The binder covered a surface of a ribosomal L7Ae/L30e/S12e/Gadd45 family protein from Bacillota, made up of a helix near the N-terminus, the loop after it and part of a later helix. The binder was an antibody Fv, numbered here sequentially along each chain. All structures and outcomes below were computed, and remain predictions untested by experiment.

Target sequence, possibly one domain of the protein: MKDKVLNYLGLAARGRLLVSGYNTCVFMIDKRKVRLLVIAEDLSENSIKKITGIAERKNVPYRIYGSMRELSHMTGKTDSGIFGVTDENLAKVISEKIDHRES

Starting design: VH: EVQLQQSGPELVKPGASVKISCKASGYIDDNNLINWMKQSPEKSLEWIGEIYLDSGATTDNQKFKAKATLTVDKSSSTAYMQLKSLTSEDSAVYYCARGTIGYWGQGTSVTVSS VL: DIVLTQSPASLAVSLGQRATISCRASESLEDEEVNYLQWYQQKPGQPPKVLIYAADILKSGVPARFSGSGSGTDFSLNIHPVEEDDIAMYFCQQTFSFPHTFGGGTKLEIK

A model of the two together, with the target as the first chain:
């Protein structure tokens, strides 16, 4: 089933407003470019702990949302479960849609 | 910083071909999608198609299928658009853009003189 | 193909006033509450740059005097207050379906 969070992430990916992958997201966090991390629900516990630990130390908001399959399909990024939204306004919209998932 | 560098202006005769390059460089960016647009002086923008730098996979506008061929050189992160059988109607500025709604290169002017 | 019809084709506005540009799509651009419509600004001699995506999301770094509204088939770009720096062509773009298409453009001038 399509949902609006996935649609916004797909738009972000095609508009250069999204980066993906652990290494790229960590690099972009260090450059203070990431406004929101979106982390797949089905990543390993170790992977989630690593990236959320970095996000917390760097004061970067994050949300755990969606499966790797859903996120990869919508964004076109293969084998990725970690995404960084780089636009502040889009990050606000995505965060709000995740927090208030009601149709 | 410059993210996309397009090749320089082209002045060509009718019937010729031209190959425009679009080199992706600069800041780290995992967006590997290149879009191509045509802008004539008195017409709106037209989308020609898109190509992925890593796979070479394309989605083309059928209107331009016989006119434009999109290719990539993955090793140099360069996308190419070849325009063939040029006529005066092909005189335009051609843009590449990184991402579907991303930022655009500086444009390449193609002038087909009769 | 989805046709985008912009109006007016040209617009002259006094400094400090409001400019409103309309974009009408031949088919709905909405999927799951997301509208796949962008607004671009193109100043003379420059490539277009995006101002607004998804109909109403202002790209970070774009002045707040730009705003977008609308859904489905009817969309608007508003500029208030208009400044000299806003002299440009403005285009809407749909990315709902292939081929992606643009509106015909609106020229904004200061009177």
């Amino acid at each position: 089933m399509k949902d609006k969070v996935l649609n916004y992430l797909g738009l972000a990916a095609r508009g250069r407003l999204l980066v993906s992958g652990y290494n790229t997201c960590v690099f972009m966090i260090d450059k203070r470019k990431v406004r929101l991390l979106v982390i797949a629900e089905d990543l390993s516990e170790n992977s989630i702990k690593k990236i959320t630990g970095i996000a917390e130390r760097k004061n970067v908001p994050y949300r755990i949302y969606g499966s790797m399959r859903e996120l990869s399909h919508m964004t076109g990024k293969t084998d990725s479960g970690i995404f960084g939204v780089t636009d502040e306004n889009l990050a606000k919209v995505i965060s709000e849609k995740i927090d208030h998932r009601e149709s | 910083e410059v993210q996309l560098q397009q090749s320089g202006p082209e002045l060509v005769k009718p019937g010729a071909s031209v190959k425009i390059s679009c080199k992706a460089s600069g800041y780290i960016d995992d967006n590997n999608l290149i879009n191509w647009m045509k802008q004539s002086p008195e017409k709106s923008l037209e989308w020609i198609g898109e190509i992925y730098l890593d796979s070479g996979a394309t989605t083309d506008n059928q209107k331009f299928k016989a006119k434009a061929t999109l290719t990539v050189d993955k090793s140099s992160s360069t996308a190419y658009m070849q325009l063939k059988s040029l006529t005066s109607e092909d005189s335009a500025v051609y843009y590449c853009a990184r991402g579907t709604i991303g930022y655009w290169g500086q444009g390449t002017s193609v002038t087909v003189s009769s | 193909d989805i046709v985008l019809t912009q109006s007016p084709a040209s617009l002259a506005v006094s400094l400090g006033q409001r400019a409103t540009i309309s974009c009408r799509a031949s088919e709905s651009l909405e999927d799951e509450e997301v509208n796949y419509l962008q607004w671009y600004q193109q100043k003379p001699g420059q490539p277009p740059k995006v101002l607004i995506y998804a109909a109403d999301i202002l790209k970070s770094g774009v002045p707040a005097r730009f705003s977008g509204s609308g859904s489905g088939t009817d969309f608007s770009l508003n500029i208030h207050p208009v400044e000299e720096d806003d002299i440009a062509m403005y285009f809407c773009q749909q990315t709902f379906s292939f081929p992606h298409t643009f509106g015909g453009g609106t020229k904004l001038e200061i009177k």

At the start, the light chain lay over a hydrophobic patch formed by target Tyr8, Leu11, Leu17, Leu90 and Val93. Its acidic CDR-L1 met target Lys2 and Lys4 at one edge, and its CDR-L2 region hydrogen-bonded to target Asp87, Glu88 and Asn89 at another. The heavy chain gathered around target Arg14, Gly15 and Arg16 and reached as far as target Phe27 and Lys77.

## Candidate 1

Light-chain Glu33 to Leu, together with light-chain Ala54 to Trp, was predicted to weaken binding greatly. Glu33, in CDR-L1, had formed a salt bridge with target Lys4, and Ala54, in CDR-L2, had just grazed target Tyr8 and Leu11. The mutant could not be placed reliably on the target. Leucine cannot pair with a lysine's charge, and tryptophan may have overfilled the space beside the helix, but either mutation could have been responsible. Neither was kept.

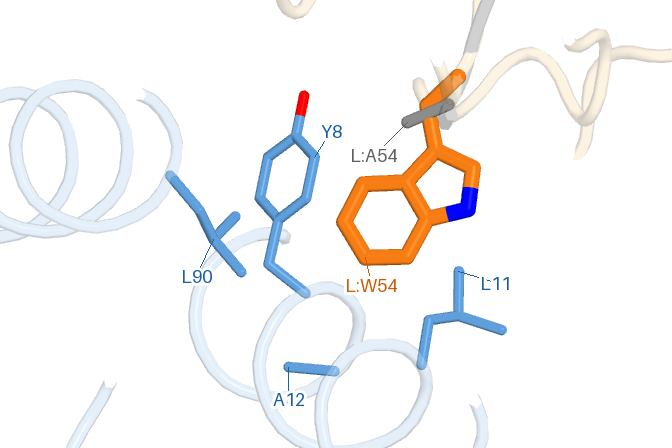
Light-chain Ala54 to Trp near target Tyr8, Leu11, Ala12 and Leu90, with the old side chain in gray, the new one in orange and target residues in blue. In every panel, a dashed line is a polar contact in that particular model; the text counts only contacts that most of the models share.

## Candidate 2

Heavy-chain Gly99 to Ala left predicted binding about the same. This CDR-H3 glycine had made only glancing contact with target Arg14, whereas the alanine rested against target Arg16. There seemed to be room for a methyl group, but little to earn from it, and the glycine stayed.

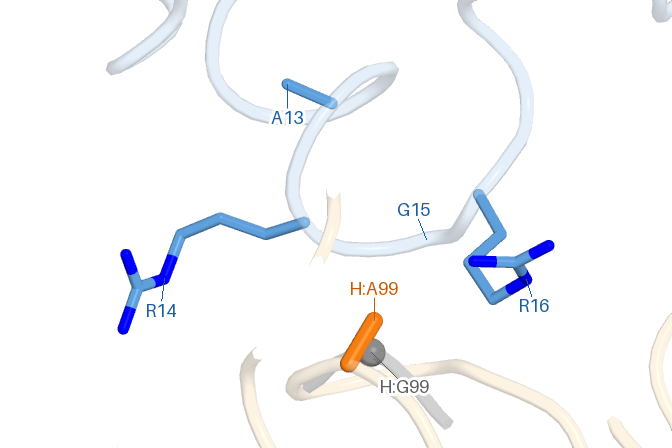
Heavy-chain Gly99 to Ala beside target Arg14, Gly15 and Arg16.

## Candidate 3

Heavy-chain Gly99 to Asp and heavy-chain Ile101 to Glu together gave a large predicted loss. Gly99 had brushed target Arg14, while Ile101, also in CDR-H3, had nestled against target Leu11 and Gly15. No dependable binding arrangement emerged for the mutant. Acids might look suited to the nearby target arginines, but a carboxylate pressed against a nonpolar surface gives up its water for little return. That may explain the loss, although the two mutations were not separated. Both were dropped.

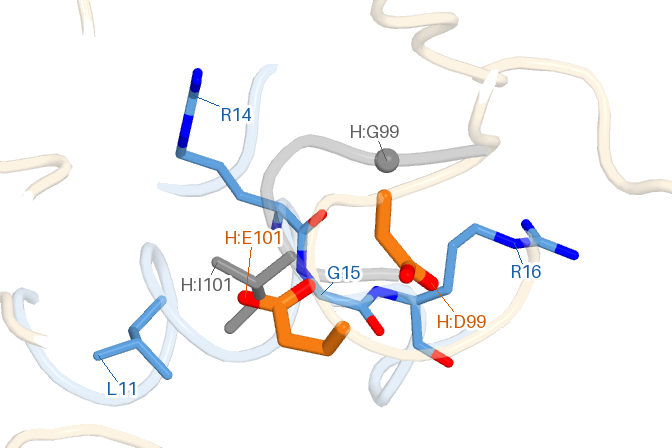
Heavy-chain Ile101 to Glu and Gly99 to Asp, with target Leu11, Arg14, Gly15 and Arg16.

## Candidate 4

For heavy-chain Ile101 to Tyr, the predicted effect was strongly negative. The isoleucine had fitted against target Leu11 and Gly15, and with tyrosine the position of the whole antibody became uncertain. A target glycine lets a partner come very close to the helix, and a long, rigid ring with a polar tip probably could not use that space as a compact aliphatic side chain did. Ile101 was retained.

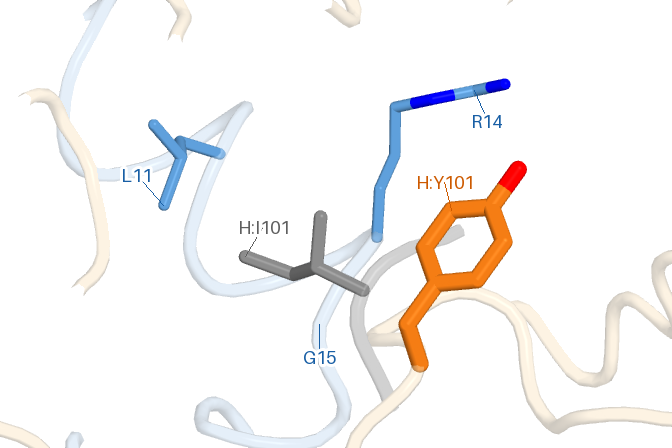
Heavy-chain Ile101 to Tyr, laid onto the earlier design's pose, with target Leu11, Arg14 and Gly15.

## Candidate 5

Heavy-chain Ile28 to Trp made no appreciable difference to predicted binding. The CDR-H1 isoleucine had leaned on target Phe27, but the tryptophan found no lasting partner. Elsewhere, light-chain Asp31 gained a hydrogen bond to target Asn7. The contact with Phe27 appeared dispensable, or its loss was offset. The starting design remained the best design so far.

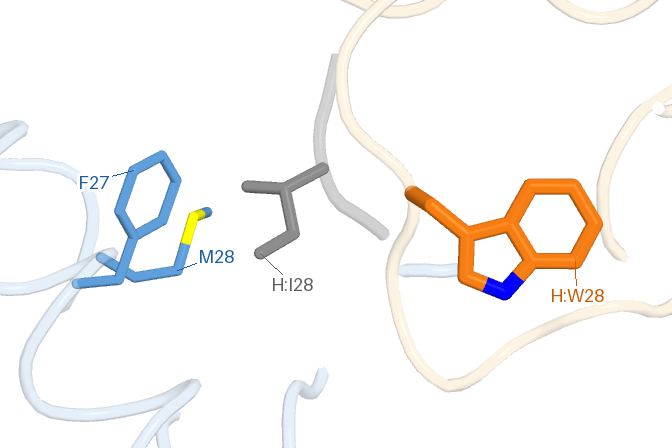
Heavy-chain Ile28 to Trp near target Phe27 and Met28.

## Candidate 6

Heavy-chain Arg98 to Trp, combined with light-chain Glu32 to Arg, was predicted to strengthen binding. Arg98, at the base of CDR-H3, had lain against target Arg16, bringing like charges together. Tryptophan kept the contact without the repulsion, and an aromatic ring is generally a good partner for arginine. In CDR-L1, Arg32 touched target Lys2 as Glu32 had.

Around them, heavy-chain Tyr52 gained a hydrogen bond to target Arg14, and heavy-chain Thr100 traded a hydrogen bond to that arginine's side chain for one to its backbone. Light-chain Glu33 settled against target Lys4, while light-chain Asp31 lost its salt bridge to target Lys2. Relief of the repulsion was a plausible cause of the gain, but neither mutation was tested alone. Both entered the best design so far.

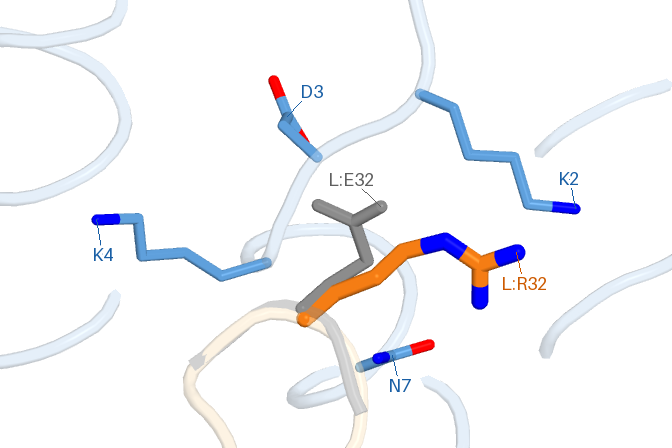
Light-chain Glu32 to Arg near target Lys2, Asp3, Lys4 and Asn7.

## Candidate 7

Heavy-chain Thr100 to Lys with light-chain Glu33 to Gln produced a steep predicted loss. Thr100, in CDR-H3, had lain against target Arg14 and hydrogen-bonded to its backbone, and Glu33 had held target Lys4 through contact and a salt bridge. The mutant had no well-defined placement. Lysine would bring a positive charge beside the arginine, and glutamine would remove the charge that complemented Lys4, so either or both could have done the damage. The pair was discarded.

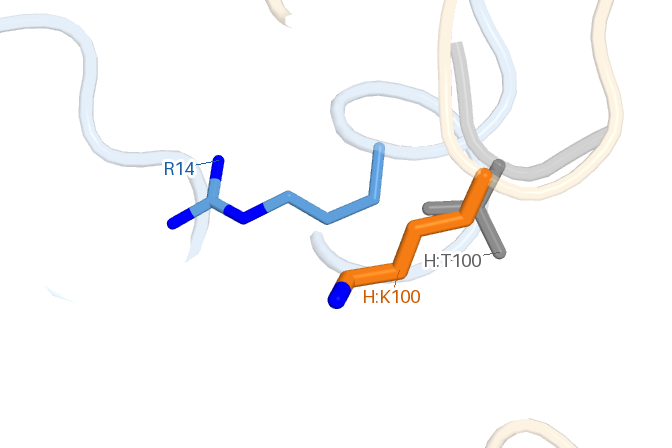
Heavy-chain Thr100 to Lys beside target Arg14.

## Candidate 8

Heavy-chain Glu50 to Tyr was predicted to weaken binding sharply. The CDR-H2 glutamate had formed a salt bridge with target Arg14, whereas the tyrosine made no consistent contact with the target. A new contact between light-chain Arg32 and target Met1 did not compensate. The result suggested that Arg14 needed an opposite charge here, which an aromatic ring could not replace. Glu50 stayed.

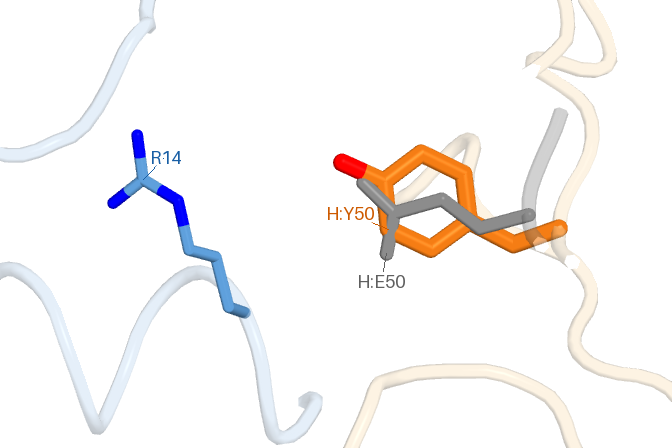
Heavy-chain Glu50 to Tyr beside target Arg14.

## Candidate 9

The predicted effect of heavy-chain Tyr27 to Gln was neutral. In the best design so far, this CDR-H1 tyrosine had touched target Thr24 and Phe27 and hydrogen-bonded to Thr24. Glutamine gave up those contacts and only skimmed target Met28. As with heavy-chain Ile28, this outer part of the interface seemed to contribute little. The mutation was not adopted.

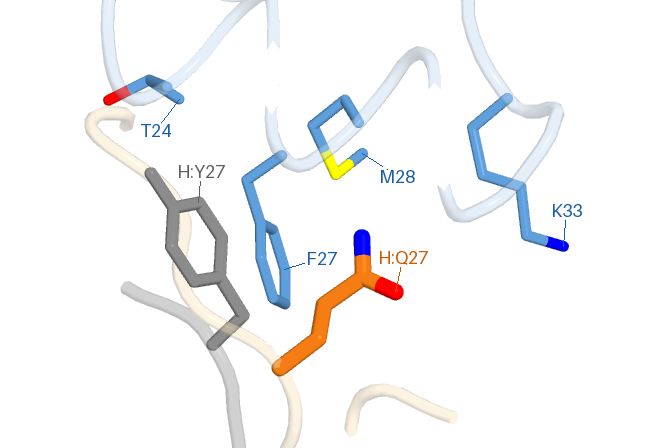
Heavy-chain Tyr27 to Gln near target Thr24, Phe27, Met28 and Lys33.

## Candidate 10

Heavy-chain Ile101 to Tyr, now made alongside heavy-chain Trp98 and light-chain Arg32, again gave a large predicted loss. Isoleucine had still been seated against target Leu11 and Gly15, and the tyrosine variant again lacked a trustworthy fit. The same result in both backgrounds pointed to a local limit on shape, and Ile101 was kept.

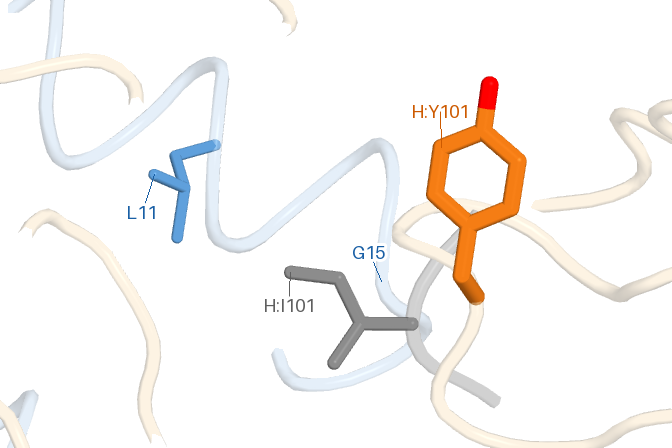
Heavy-chain Ile101 to Tyr with target Leu11 and Gly15.

## Candidate 11

With light-chain Asp31 to Phe, the predicted effect was heavily negative. Asp31, in CDR-L1, had hydrogen-bonded to target Asn7 through its own backbone, and the mutant could not be positioned with any certainty. Phenylalanine has the same backbone groups, so that bond alone did not explain the result. The ring may have distorted the loop, or the negative charge may have been missed near the target's lysine-rich N-terminus. Asp31 remained.

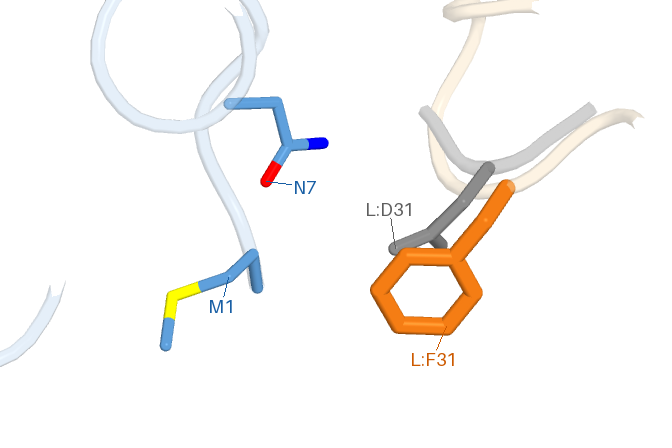
Light-chain Asp31 to Phe near target Met1 and Asn7.

## Candidate 12

Light-chain Tyr53 to His was predicted to weaken binding severely. This framework tyrosine, just before CDR-L2, had set its ring among target Leu11, Leu17 and Leu90 while touching and hydrogen-bonding to target Asp87. With histidine, no convincing complex was obtained. The smaller, more polar ring probably could neither cover the leucines nor reach the aspartate as well. Tyr53 was retained.

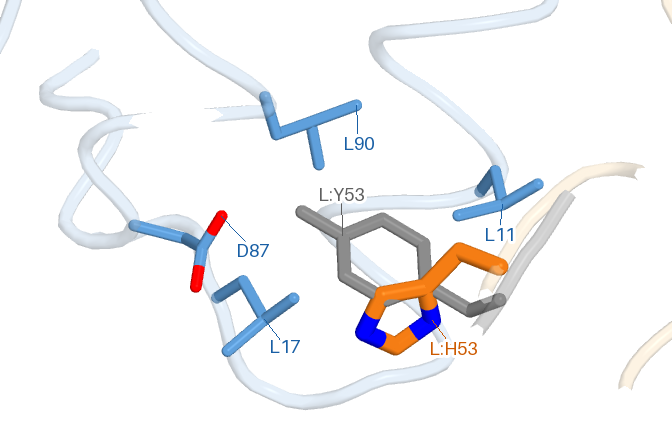
Light-chain Tyr53 to His among target Leu11, Leu17, Asp87 and Leu90.

## Candidate 13

Light-chain Thr95 to Val brought a predicted gain. Neither residue at this CDR-L3 position was in sustained contact with the target, but heavy-chain Ile101 now reached target Leu17 too. Valine has nearly the shape of threonine, with a methyl in place of the hydroxyl, and may have improved packing within the antibody and so adjusted CDR-H3. Any such effect was indirect, and the contacts did not establish it. Val95 joined the best design so far.

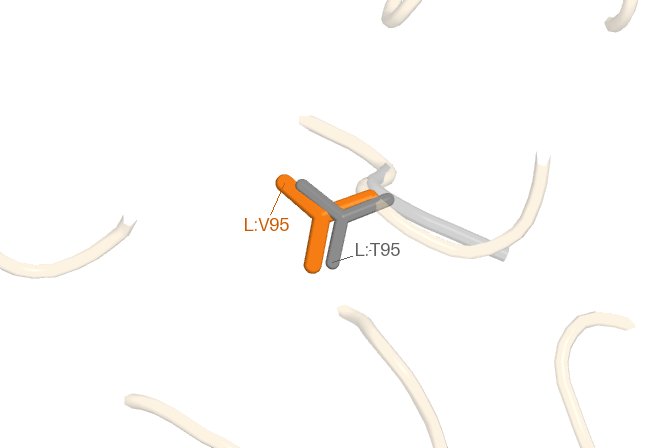
Light-chain Thr95 to Val, with no target residue close enough to be drawn.

## Candidate 14

Heavy-chain Tyr27 to Gln, repeated with light-chain Val95 present, left predicted binding essentially unchanged. This time the tyrosine had held no persistent target contact, and the glutamine lay against target Met28. Contacts here came and went with little consequence, as would be expected at a loose rim. Tyr27 stayed.

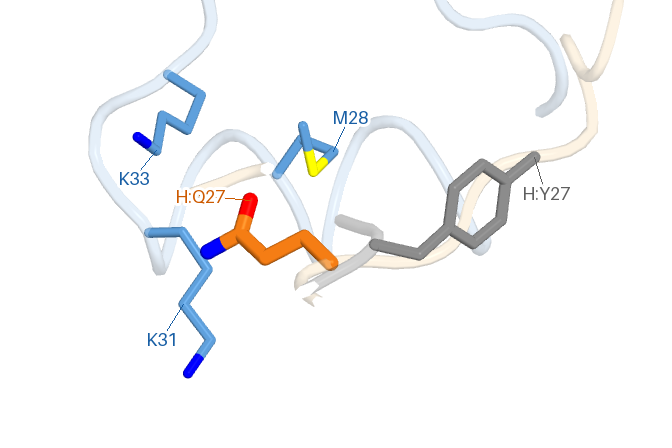
Heavy-chain Tyr27 to Gln near target Met28, Lys31 and Lys33.

## Candidate 15

For light-chain Arg32 to Asn, the predicted effect was positive. Arginine had by now been touching target Lys2 and Asn7 and hydrogen-bonding to Asn7, and asparagine did the same, so the contacts did not explain the gain. A short, neutral amide may have kept the hydrogen bond while avoiding repulsion from target Lys2 and Lys4. If so, the arginine may have been merely tolerated in candidate 6. Asn32 was carried forward.

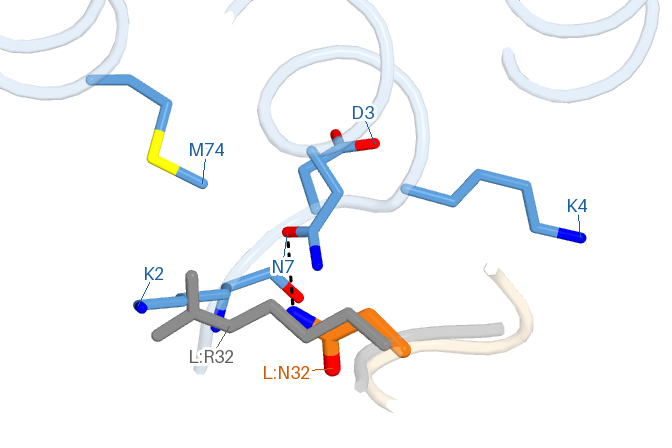
Light-chain Arg32 to Asn near target Lys2, Asp3, Lys4 and Asn7.

## The final design

Candidate 15 was the best overall, with a confidently modelled interface and a large predicted gain over the start. It carried heavy-chain Arg98 to Trp, light-chain Glu32 to Asn (by way of Arg) and light-chain Thr95 to Val. Trp98 no longer showed a steady contact with target Arg16, which instead hydrogen-bonded to heavy-chain Asn32.

Final sequence: VH: EVQLQQSGPELVKPGASVKISCKASGYIDDNNLINWMKQSPEKSLEWIGEIYLDSGATTDNQKFKAKATLTVDKSSSTAYMQLKSLTSEDSAVYYCAWGTIGYWGQGTSVTVSS VL: DIVLTQSPASLAVSLGQRATISCRASESLEDNEVNYLQWYQQKPGQPPKVLIYAADILKSGVPARFSGSGSGTDFSLNIHPVEEDDIAMYFCQQVFSFPHTFGGGTKLEIK

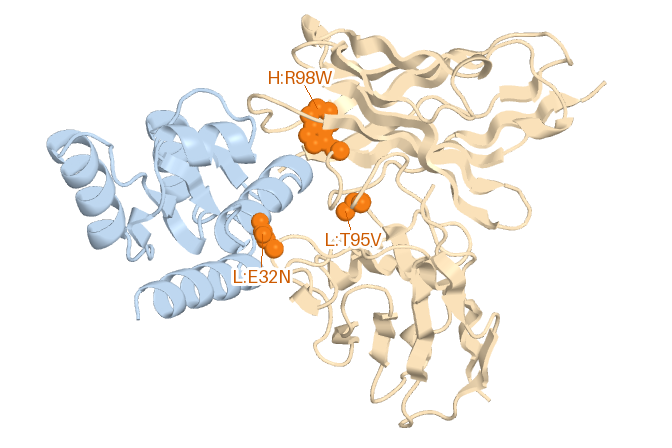
The whole final complex, with the target in pale blue, the binder in pale orange and side chains that differ from the start as orange spheres.

## What this target wants from a binder

The predictions favored closely fitted side chains on the target's leucine patch: compact, aliphatic heavy-chain Ile101 against Leu11, Gly15 and Leu17, and light-chain Tyr53 spanning the leucines to Asp87. Light-chain Val34, Tyr36, Ile57, Leu58 and Ser60 completed this face but were never varied. Away from the target, valine was preferred to threonine at light-chain position 95.

At the basic sites, the predictions favored acidic or neutral partners. Target Arg14 called for heavy-chain Glu50, supported by hydrogen bonds from heavy-chain Thr100 and Tyr52. The target's N-terminal edge suited light-chain Asp31, Asn32 and Glu33, although Glu33, like Thr100, was only changed in pairs.

The predictions argued against tyrosine at heavy-chain positions 50 and 101, phenylalanine at light-chain position 31 and histidine at light-chain position 53. More tentatively, they disfavored acids within CDR-H3 and positive charges facing the target's arginines and lysines. The mutations tried at heavy-chain positions 27 and 28 mattered little. The modelled advantage lay in preserving the central fit and matching the charges around it.